A glutamate on a helix sits at the middle of this site on an RNA-binding S4 domain-containing protein from Halanaerobiales, and the binder is a nanobody set against that helix. All structures and effects on binding here are computed predictions, not measurements.

Target: MFDEDKLLNHLHREEDRRLGSHVLDKCEQVLKYHKTQATDFLNPYQIEIAVPLIEQVAEINFKKEGGYHRAERKRLVIFPEYLFPDLIEKQIKIYQLDGNFAFQKLTHRDFLGALMGLGLQRKMIGDILVHSDSAQIIVAAEIQDIIELKLDKVHQVPVEVKEIDESEIIKPVKHEKEILTTVASMRLDSVASSGFGDSRNKMSRDIENEKVKLNWKIESDPAAEVEIGDLISVRGRGRVKVEEQRGISNKGRIKLTLKRLT

Starting nanobody: QVQLVESGGGSAQPGGSLRLSCAVSGSDFSPLYMGWFRQAPGKQRELVARIFRIVRITNYADSVKGRFTISRDNGWNTVYLQSNSLKPEDSAVYYCNVLTFSDDEYFPEKYWGQGTQVTVSS

In silico complex, binder last:
């Protein structure tokens, strides 16, 4: 149906081409069967790969579903263009988890671990919002039964599960720390080591070991160029945003403002 | 509401250059891509070039590769098209284009400028 070689030839990474191919398959299924299709939950990098492919296909439309306005992980819901948007069946479910969290603080990793422990894949899981006395999770609609019937604890804390609407989502309070630093160059290892407070050698090893993402994509080259606006993530350590260049020092070093996000 | 204003069009000789600019106004928009399309009389609108914000790649029509360069400012408020080695077949109305999402971020929205004429003498 589609000329995939022509549509995907601008994508250099094999995994990006595979995503593009899966997206085009979903579009073809909508055209053939006249039924709504949904992608897995995608990060913002993957969304930017997928959307241009969908928009070029005649006779279909799409929308994003992430559970709330600024959700990071979203499904693309693809449907025939003749359907009214409010008739499109939702492809996500939102759940509130209540428990005695004051006794034991639980983290995003604990909730994700509990979901993965039910046999679910991360691609079926959207954002996980952790609050002081509750959590809210967003999942693919097709795993509703597993969540409602089998999710009864997180780490060792019993939880009650209740389906909620988007209007009931409470965004977590973000904690930011401003870091004023200098770097010799805009290399990933230099900027990330300054932002996370590690040695450059340790950061280089973490990058080479694929523990670091640059803009949601695993980056294994310590010398990769970083730009203002980039987001650097280190597994288990959080994120650093490159906020601003404040100038050049008298020794020629680049003055940066970074935001450490937890 | 996003608004797009093109400038920099006009007449050129074959082999000449023009620099097109598109100023994007509107509060707090984050484009998925920005780009340029063109339409010659009697022809369909075609992609010339576009640049993606997060993936950081460019997409050029074969007819302009090596001659045209798309770029943008750091804030993604202006997109540029440096059009070198112009040919008569480059004569067209050039439209700035932005794809983004609505305020609720559910549905895609495409925005187009009013267009700027580029004419290359034959």
């Amino acid at each position: 149906m589609f000329d995939e070689d022509k549509l995907l030839n601008h994508l250099h990474r094999e995994e990006d081409r595979r995503l593009g191919s899966h997206v085009l398959d979903k579009c073809e299924q909508v055209l053939k069967y006249h039924k709504t299709q949904a992608t897995d939950f995608l990060n913002p990098y993957q969304i930017e790969i997928a959307v241009p492919l969908i928009e070029q296909v005649a006779e279909i439309n799409f929308k994003k579903e992430g559970g709330y306005h600024r959700a990071e992980r979203k499904r693309l819901v693809i449907f025939p263009e003749y359907l009214f948007p409010d008739l499109i069946e939702k492809q996500i479910k939102i759940y509130q988890l209540d428990g005695n969290f004051a006794f034991q603080k639980l983290t995003h990793r604990d909730f994700l671990g509990a979901l993965m422990g039910l046999g679910l894949q991360r691609k079926m899981i959207g954002d996980i919002l952790v609050h002081s006395d509750s959590a809210q999770i967003i999942v693919a609609a097709e795993i509703q039964d597993i969540i409602e019937l089998k999710l009864d604890k997180v780490h060792q804390v019993p939880v009650e599960v209740k389906e909620i609407d988007e209007s009931e989502i409470i965004k977590p309070v973000k904690h930011e720390k401003e870091i004023l630093t200098t770097v010799a160059s805009m290399r990933l290892d230099s900027v990330a080591s300054s932002g996370f407070g590690d040695s450059r050698n340790k950061m280089s090893r973490d990058i080479e070991n694929e523990k670091v993402k640059l803009n949601w994509k695993i980056e294994s080259d310590p010398a990769a160029e970083v730009e203002i606006g980039d987001l650097i993530s280190v597994r288990g350590r959080g994120r650093v945003k490159v906020e601003e260049q404040r100038g050049i020092s008298n020794k020629g070093r680049i003055k940066l403002t970074l935001k450490r996000l937890t | 509401q996003v608004q797009l204003v093109e400038s920099g069009g006009g007449s050129a000789q074959p082999g000449g250059s023009l620099r097109l600019s598109c100023a994007v106004s509107g509060s707090d928009f984050s484009p998925l891509y920005m780009g340029w399309f063109r339409q010659a009389p009697g022809k369909q609108r075609e992609l010339v070039a576009r640049i993606f914000r997060i993936v950081r790649i460019t997409n050029y029509a074969d007819s302009v590769k090596g001659r045209f360069t798309i770029s943008r400012d750091n804030g993604w408020n202006t997109v540029y098209l440096q059009s070198n080695s112009l040919k008569p077949e480059d004569s067209a109305v050039y439209y700035c284009n932005v794809l983004t999402f609505s305020d609720d971020e559910y549905f895609p929205e495409k925005y187009w400028g009013q267009g700027t004429q580029v004419t290359v003498s034959s």

Numbering is sequential along each chain, not by an antibody scheme. At the start, the nanobody's CDR1 and CDR2 loops surround that glutamate, target E48, while CDR3 reaches across the strand carrying target F62 and K64. Every mutation is in the nanobody, and each mutant is built on and compared with the reference, the best design so far.

Q: Do R50Y and V55H bring about stronger binding than the reference?

A: No, predicted binding weakens greatly. In CDR2, H55 keeps valine's contacts with target Y45 and E48, but the uncharged Y50 gives up arginine's salt bridge to target E55. Nanobody Y33 also loses its hydrogen bond to E55. Leaving that acid without these partners may contribute.

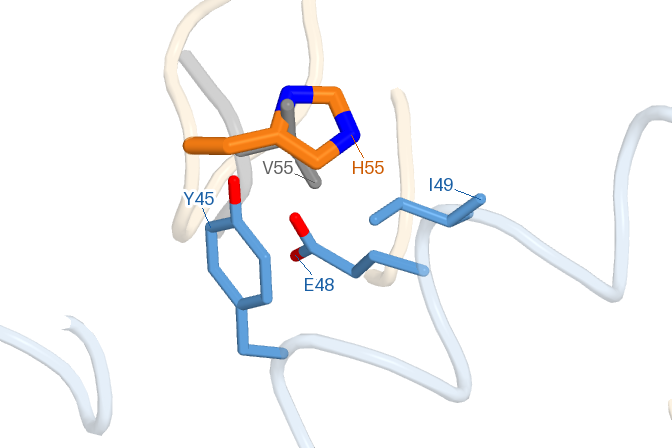
V55H near target Y45, E48 and I49, with the old side chain gray, the new orange and target residues blue. Dashes in these pictures mark polar contacts in a single prediction; the description keeps to bonds found in a majority of the models.

Q: Briefly: R56H with P108W, and binding?

A: Severely impaired, in the prediction. R56 in CDR2 forms salt bridges with target E227 and D230, which a shorter, mostly neutral histidine is unlikely to replace. P108 in CDR3 rests on target F62. The mutant has no reliable pose, so its contacts are unknown.

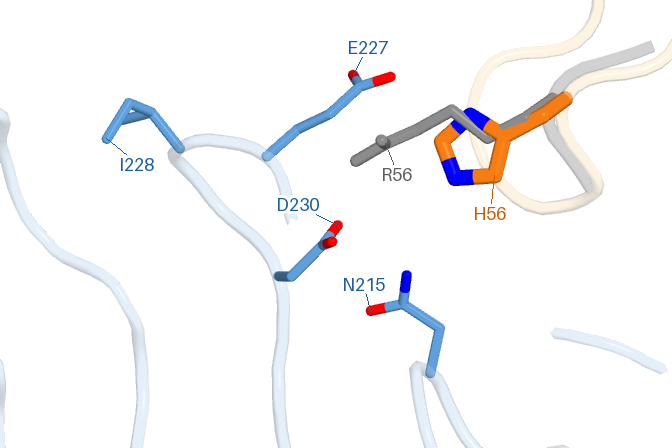
R56H, laid onto the earlier design's pose, near target E227 and D230.

Q: Does the I54M, F101T mutant retain less affinity?

A: Yes, it is predicted to retain less. M54 in CDR2 keeps isoleucine's contacts, including target P44, Y45 and W216. In CDR3, F101 lies against target V51, F62 and K64, whereas the small T101 only grazes K64. The lost nonpolar cover is a plausible cause.

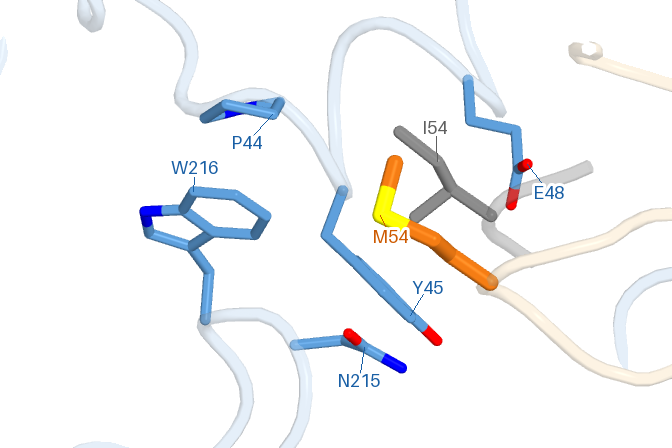
I54M among target P44, Y45, E48, N215 and W216.

Q: I hope you don't mind my asking, but do F29D and F107L reduce the hold on the target?

A: No, the predicted hold becomes firmer, and this mutant becomes the reference. Position 29 in CDR1 has no lasting target contact either way. In CDR3, L107 keeps phenylalanine's contact with target K63 but leaves P85. These contacts do not explain the gain.

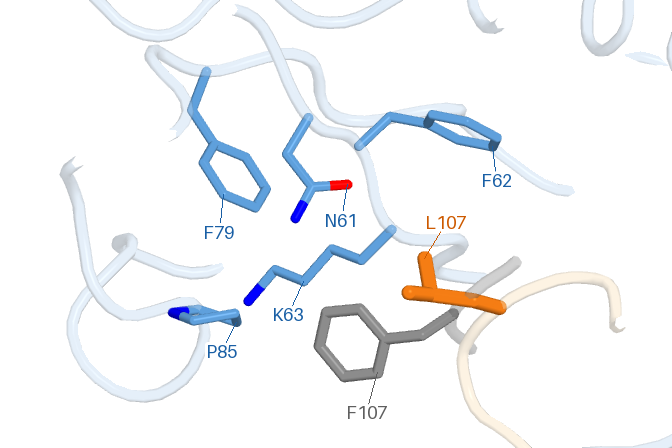
F107L near target F62, K63 and P85.

Q: Do I57V and F101Y strengthen binding?

A: No, modelled binding weakens. Y101 stays against target K64 and adds a hydrogen bond to K74, while shortening I57 in CDR2 loosens its contact with target H10. A new hydrogen bond does not guarantee a gain, since polar groups must shed water to make it.

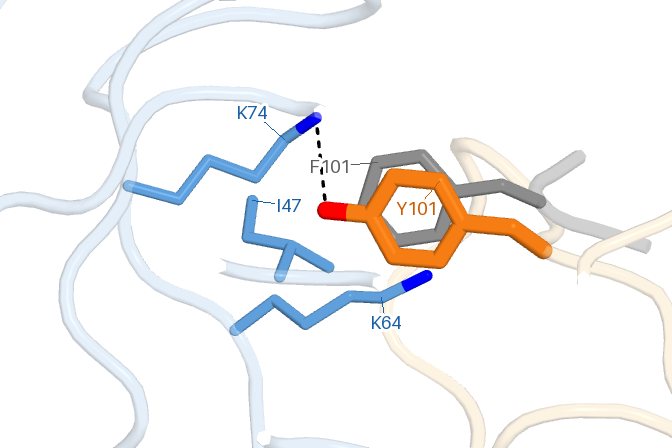
F101Y near target I47, K64 and K74.

Q: Briefly: R53G with P108L?

A: Predicted binding is greatly impaired. G53 in CDR2 preserves the backbone hydrogen bond to target E48, and L108 adds target V51 and E55 to proline's contact with F62. Removing a proline and adding a glycine may make the loops more flexible and costlier to order.

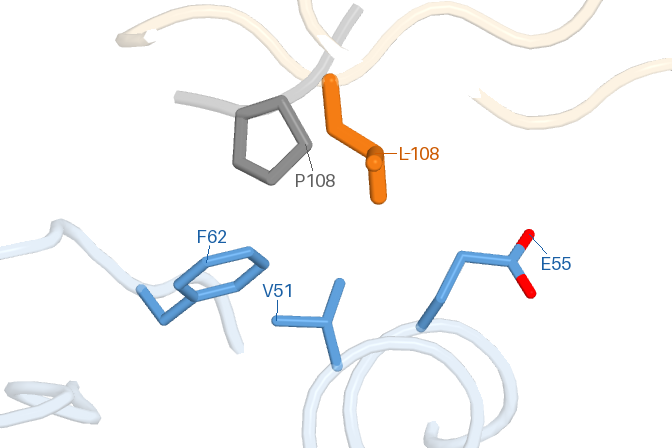
P108L near target V51, E55 and F62.

Q: Does the L32Y, N59P mutant retain less affinity?

A: No, predicted affinity is about the same, and the reference stays. The larger Y32 in CDR1 keeps target E48 and reaches I47. P59 in CDR2 loses asparagine's contact with target H10, and framework R72 loses its salt bridge to target E227. Gains and losses may cancel.

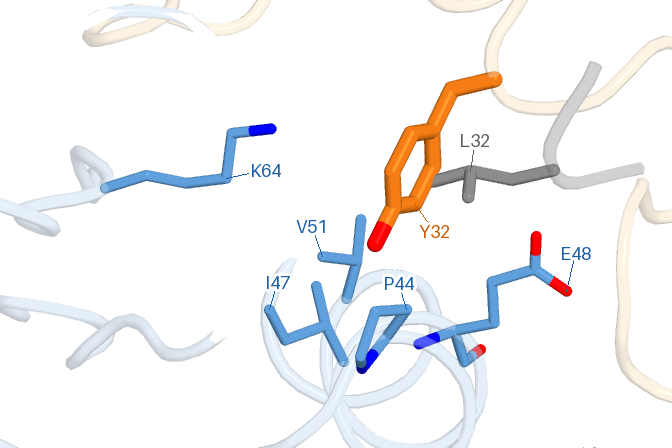
L32Y near target I47, E48 and V51.

Q: May I ask whether R50H and T58Q loosen the hold?

A: No, the modelled hold is essentially unaffected, so neither is kept. In this reference, R50 merely brushes target P52 and Q56, and T58, also in CDR2, brushes target H10. Neither replacement makes steady contact, but there seems little to lose.

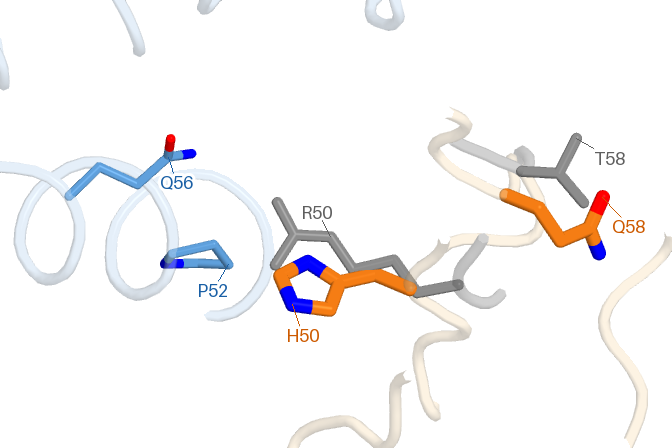
R50H and T58Q, with target P52 and Q56.

Q: Do L32I and F101W bring about stronger binding?

A: No, predicted binding weakens. I32 touches target E48 as leucine does, and the larger W101 adds target V51 to its contact with K64. The contacts offer no clear reason.

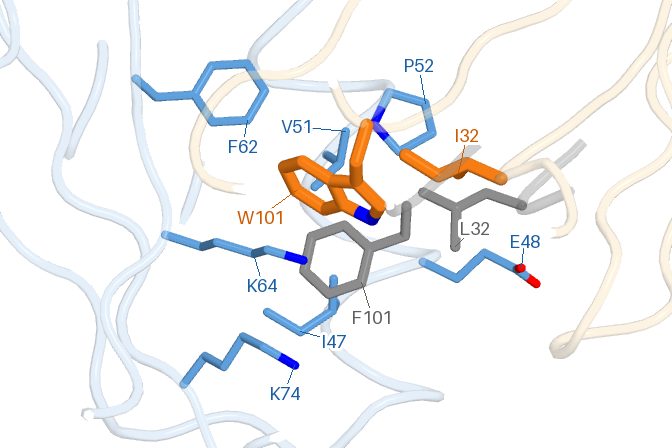
F101W and L32I near target E48, V51, F62 and K64.

Q: Briefly: L32I with I54V?

A: A large predicted loss. I32 again keeps target E48, but the shorter V54 no longer reaches target P44, and nanobody R53 loses its backbone hydrogen bond to E48. A less well filled pocket may unsettle CDR2, although L32I could share the blame.

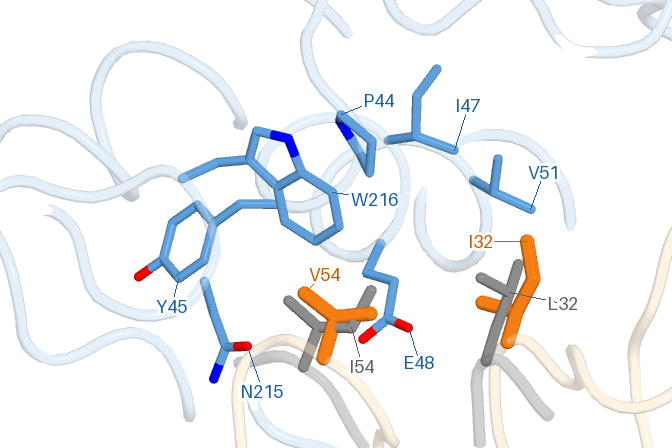
I54V and L32I near target P44, Y45, E48 and W216.

Q: Does the T58A, Y106S mutant retain less affinity?

A: No, it is predicted to hold more and becomes the reference. A58 gives up a faint contact with target H10. S106 in CDR3 keeps the backbone-to-backbone hydrogen bond with target K64, which needs no aromatic ring. Why the pair helps is not evident from the contacts.

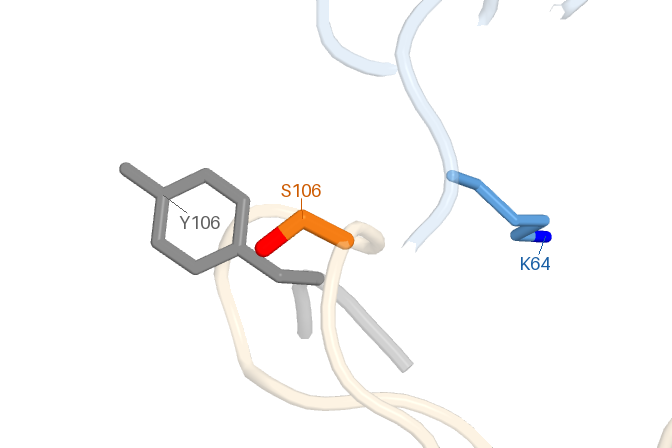
Y106S beside target K64.

Q: If I may ask, do R53Y and F101W reduce the hold?

A: Yes, the predicted hold is reduced. Y53 keeps the backbone bond to target E48, and W101 adds target V51 to F62 and K64, while nanobody V55 leaves target I49. The larger ring's extra reach brings no net benefit in this pairing.

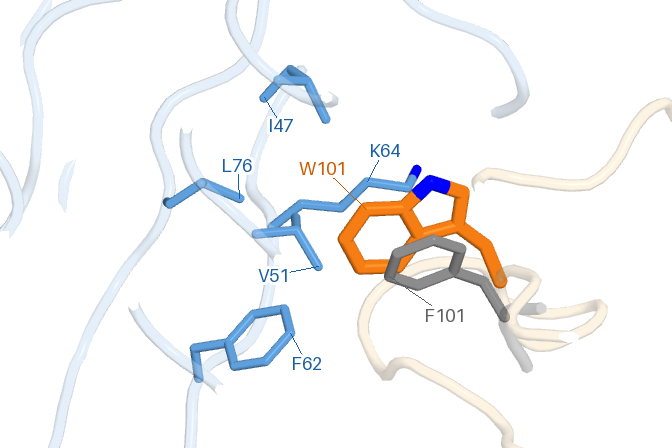
F101W near target V51, F62 and K64.

Q: Do F52L and F101W strengthen binding?

A: No, predicted binding roughly matches the reference, which stays. L52 in CDR2 keeps target E48 but releases P52, which nanobody Y33 takes up. W101 again reaches target V51. Since tryptophan fares worse with other partners, F52L may be offsetting a cost.

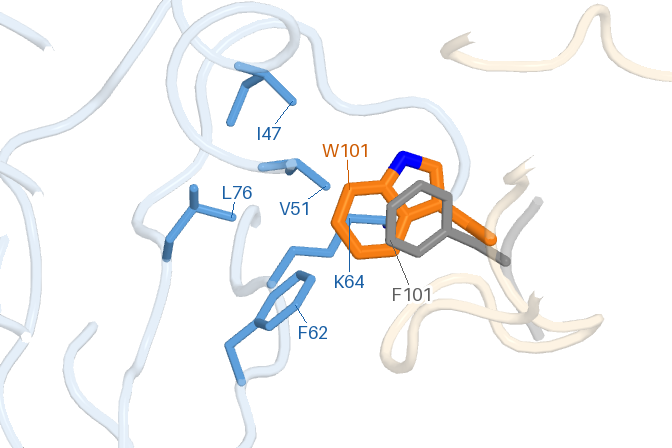
F101W beside target I47, V51, F62 and K64.

Q: Briefly: F52L with V55A?

A: Predicted binding improves, making this the reference. A55 loses target I49 but retains Y45 and the backbone bond to E48. L52 again yields target P52 to nanobody Y33, and nanobody L99 gains target E55. Smaller side chains may let the loops settle better against the helix.

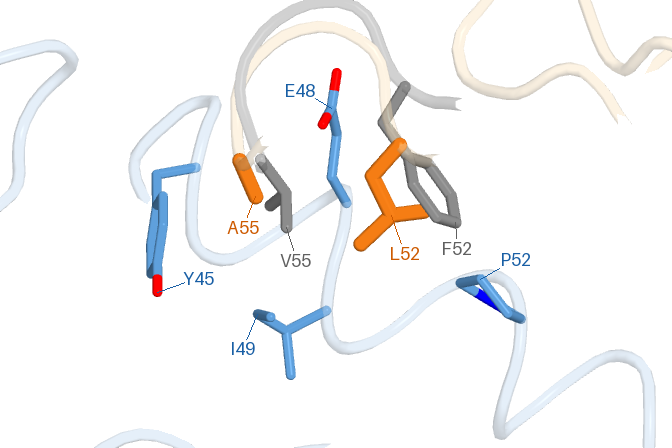
V55A and F52L near target Y45, E48, I49 and P52.

Q: Does the L32K, E105N mutant retain less affinity?

A: Yes, modelled affinity falls. K32 loses leucine's contacts with target E48 and V51, despite a charge that might suit the glutamate. In CDR3, neutral N105 loses both target H69 and the salt bridge to K74. Either loss could matter.

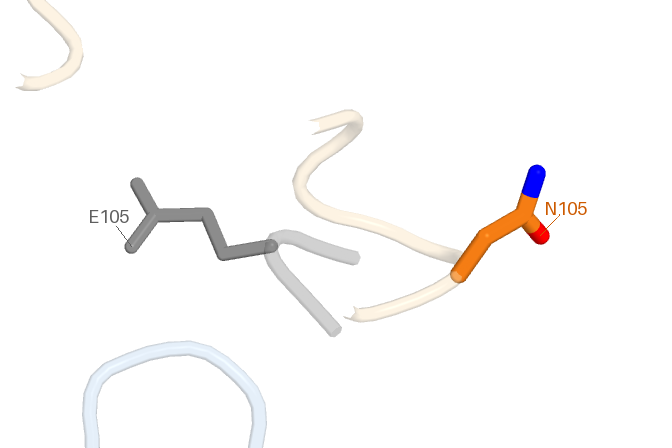
E105N, with the old binder laid onto the new pose and no target residue close enough to draw.

Q: Might I ask whether I54N and F101E reduce the hold?

A: Yes, the predicted hold drops sharply. N54 adds a hydrogen bond to target E48 but abandons P44, Y45 and W216. E101 forms a salt bridge with target K64 but leaves F62, and nanobody S106 loses its backbone bond to K64. Polar links seem a poor exchange for nonpolar packing here.

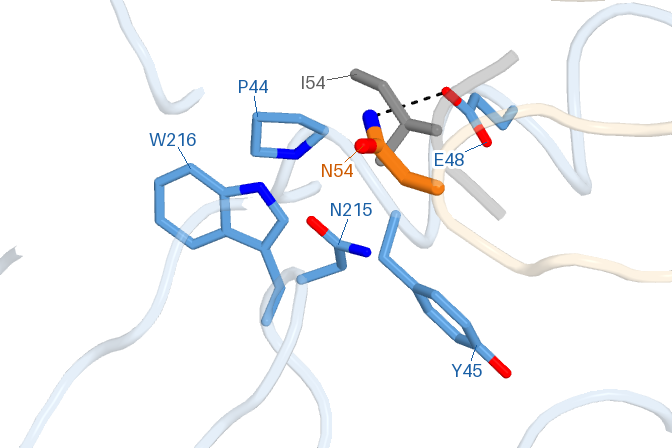
I54N among target P44, Y45, E48, N215 and W216.

The best design overall carries F29D, F52L, V55A, T58A, Y106S and F107L. It has a confidently modelled interface and is predicted to bind far better than the start.

Final nanobody: QVQLVESGGGSAQPGGSLRLSCAVSGSDDSPLYMGWFRQAPGKQRELVARILRIARIANYADSVKGRFTISRDNGWNTVYLQSNSLKPEDSAVYYCNVLTFSDDESLPEKYWGQGTQVTVSS

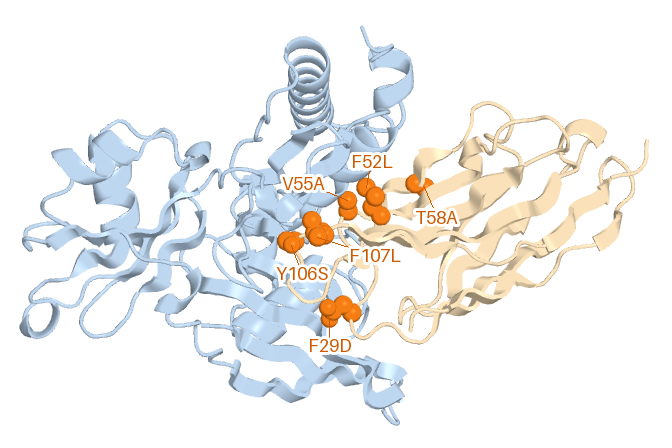
The final complex, with the target pale blue, the nanobody pale orange and the changed side chains as orange spheres.

Because mutations come in pairs, preferences at single positions remain inferences. The predictions favor a CDR2 whose backbone at 53 to 55 hydrogen-bonds to target E48, with isoleucine at 54 against target P44, Y45 and W216. They favor phenylalanine at 101 and proline at 108 on target F62, and an uncharged, largely nonpolar side chain at 32 beside target E48.

Around this core, the favored design matches the target's charges: nanobody R56 and R72 meet the acidic patch at E227 and D230, nanobody E105 meets K74, and nanobody Y33 and K110 meet E55. Small side chains suffice at 55 and 106, where the backbone does the bonding, and leucine serves at 52 and 107. The predictions discourage shrinking 54 or 101, making either polar, replacing P108, giving up the salt bridges of R56 or E105, and adding bulk merely to gain contact.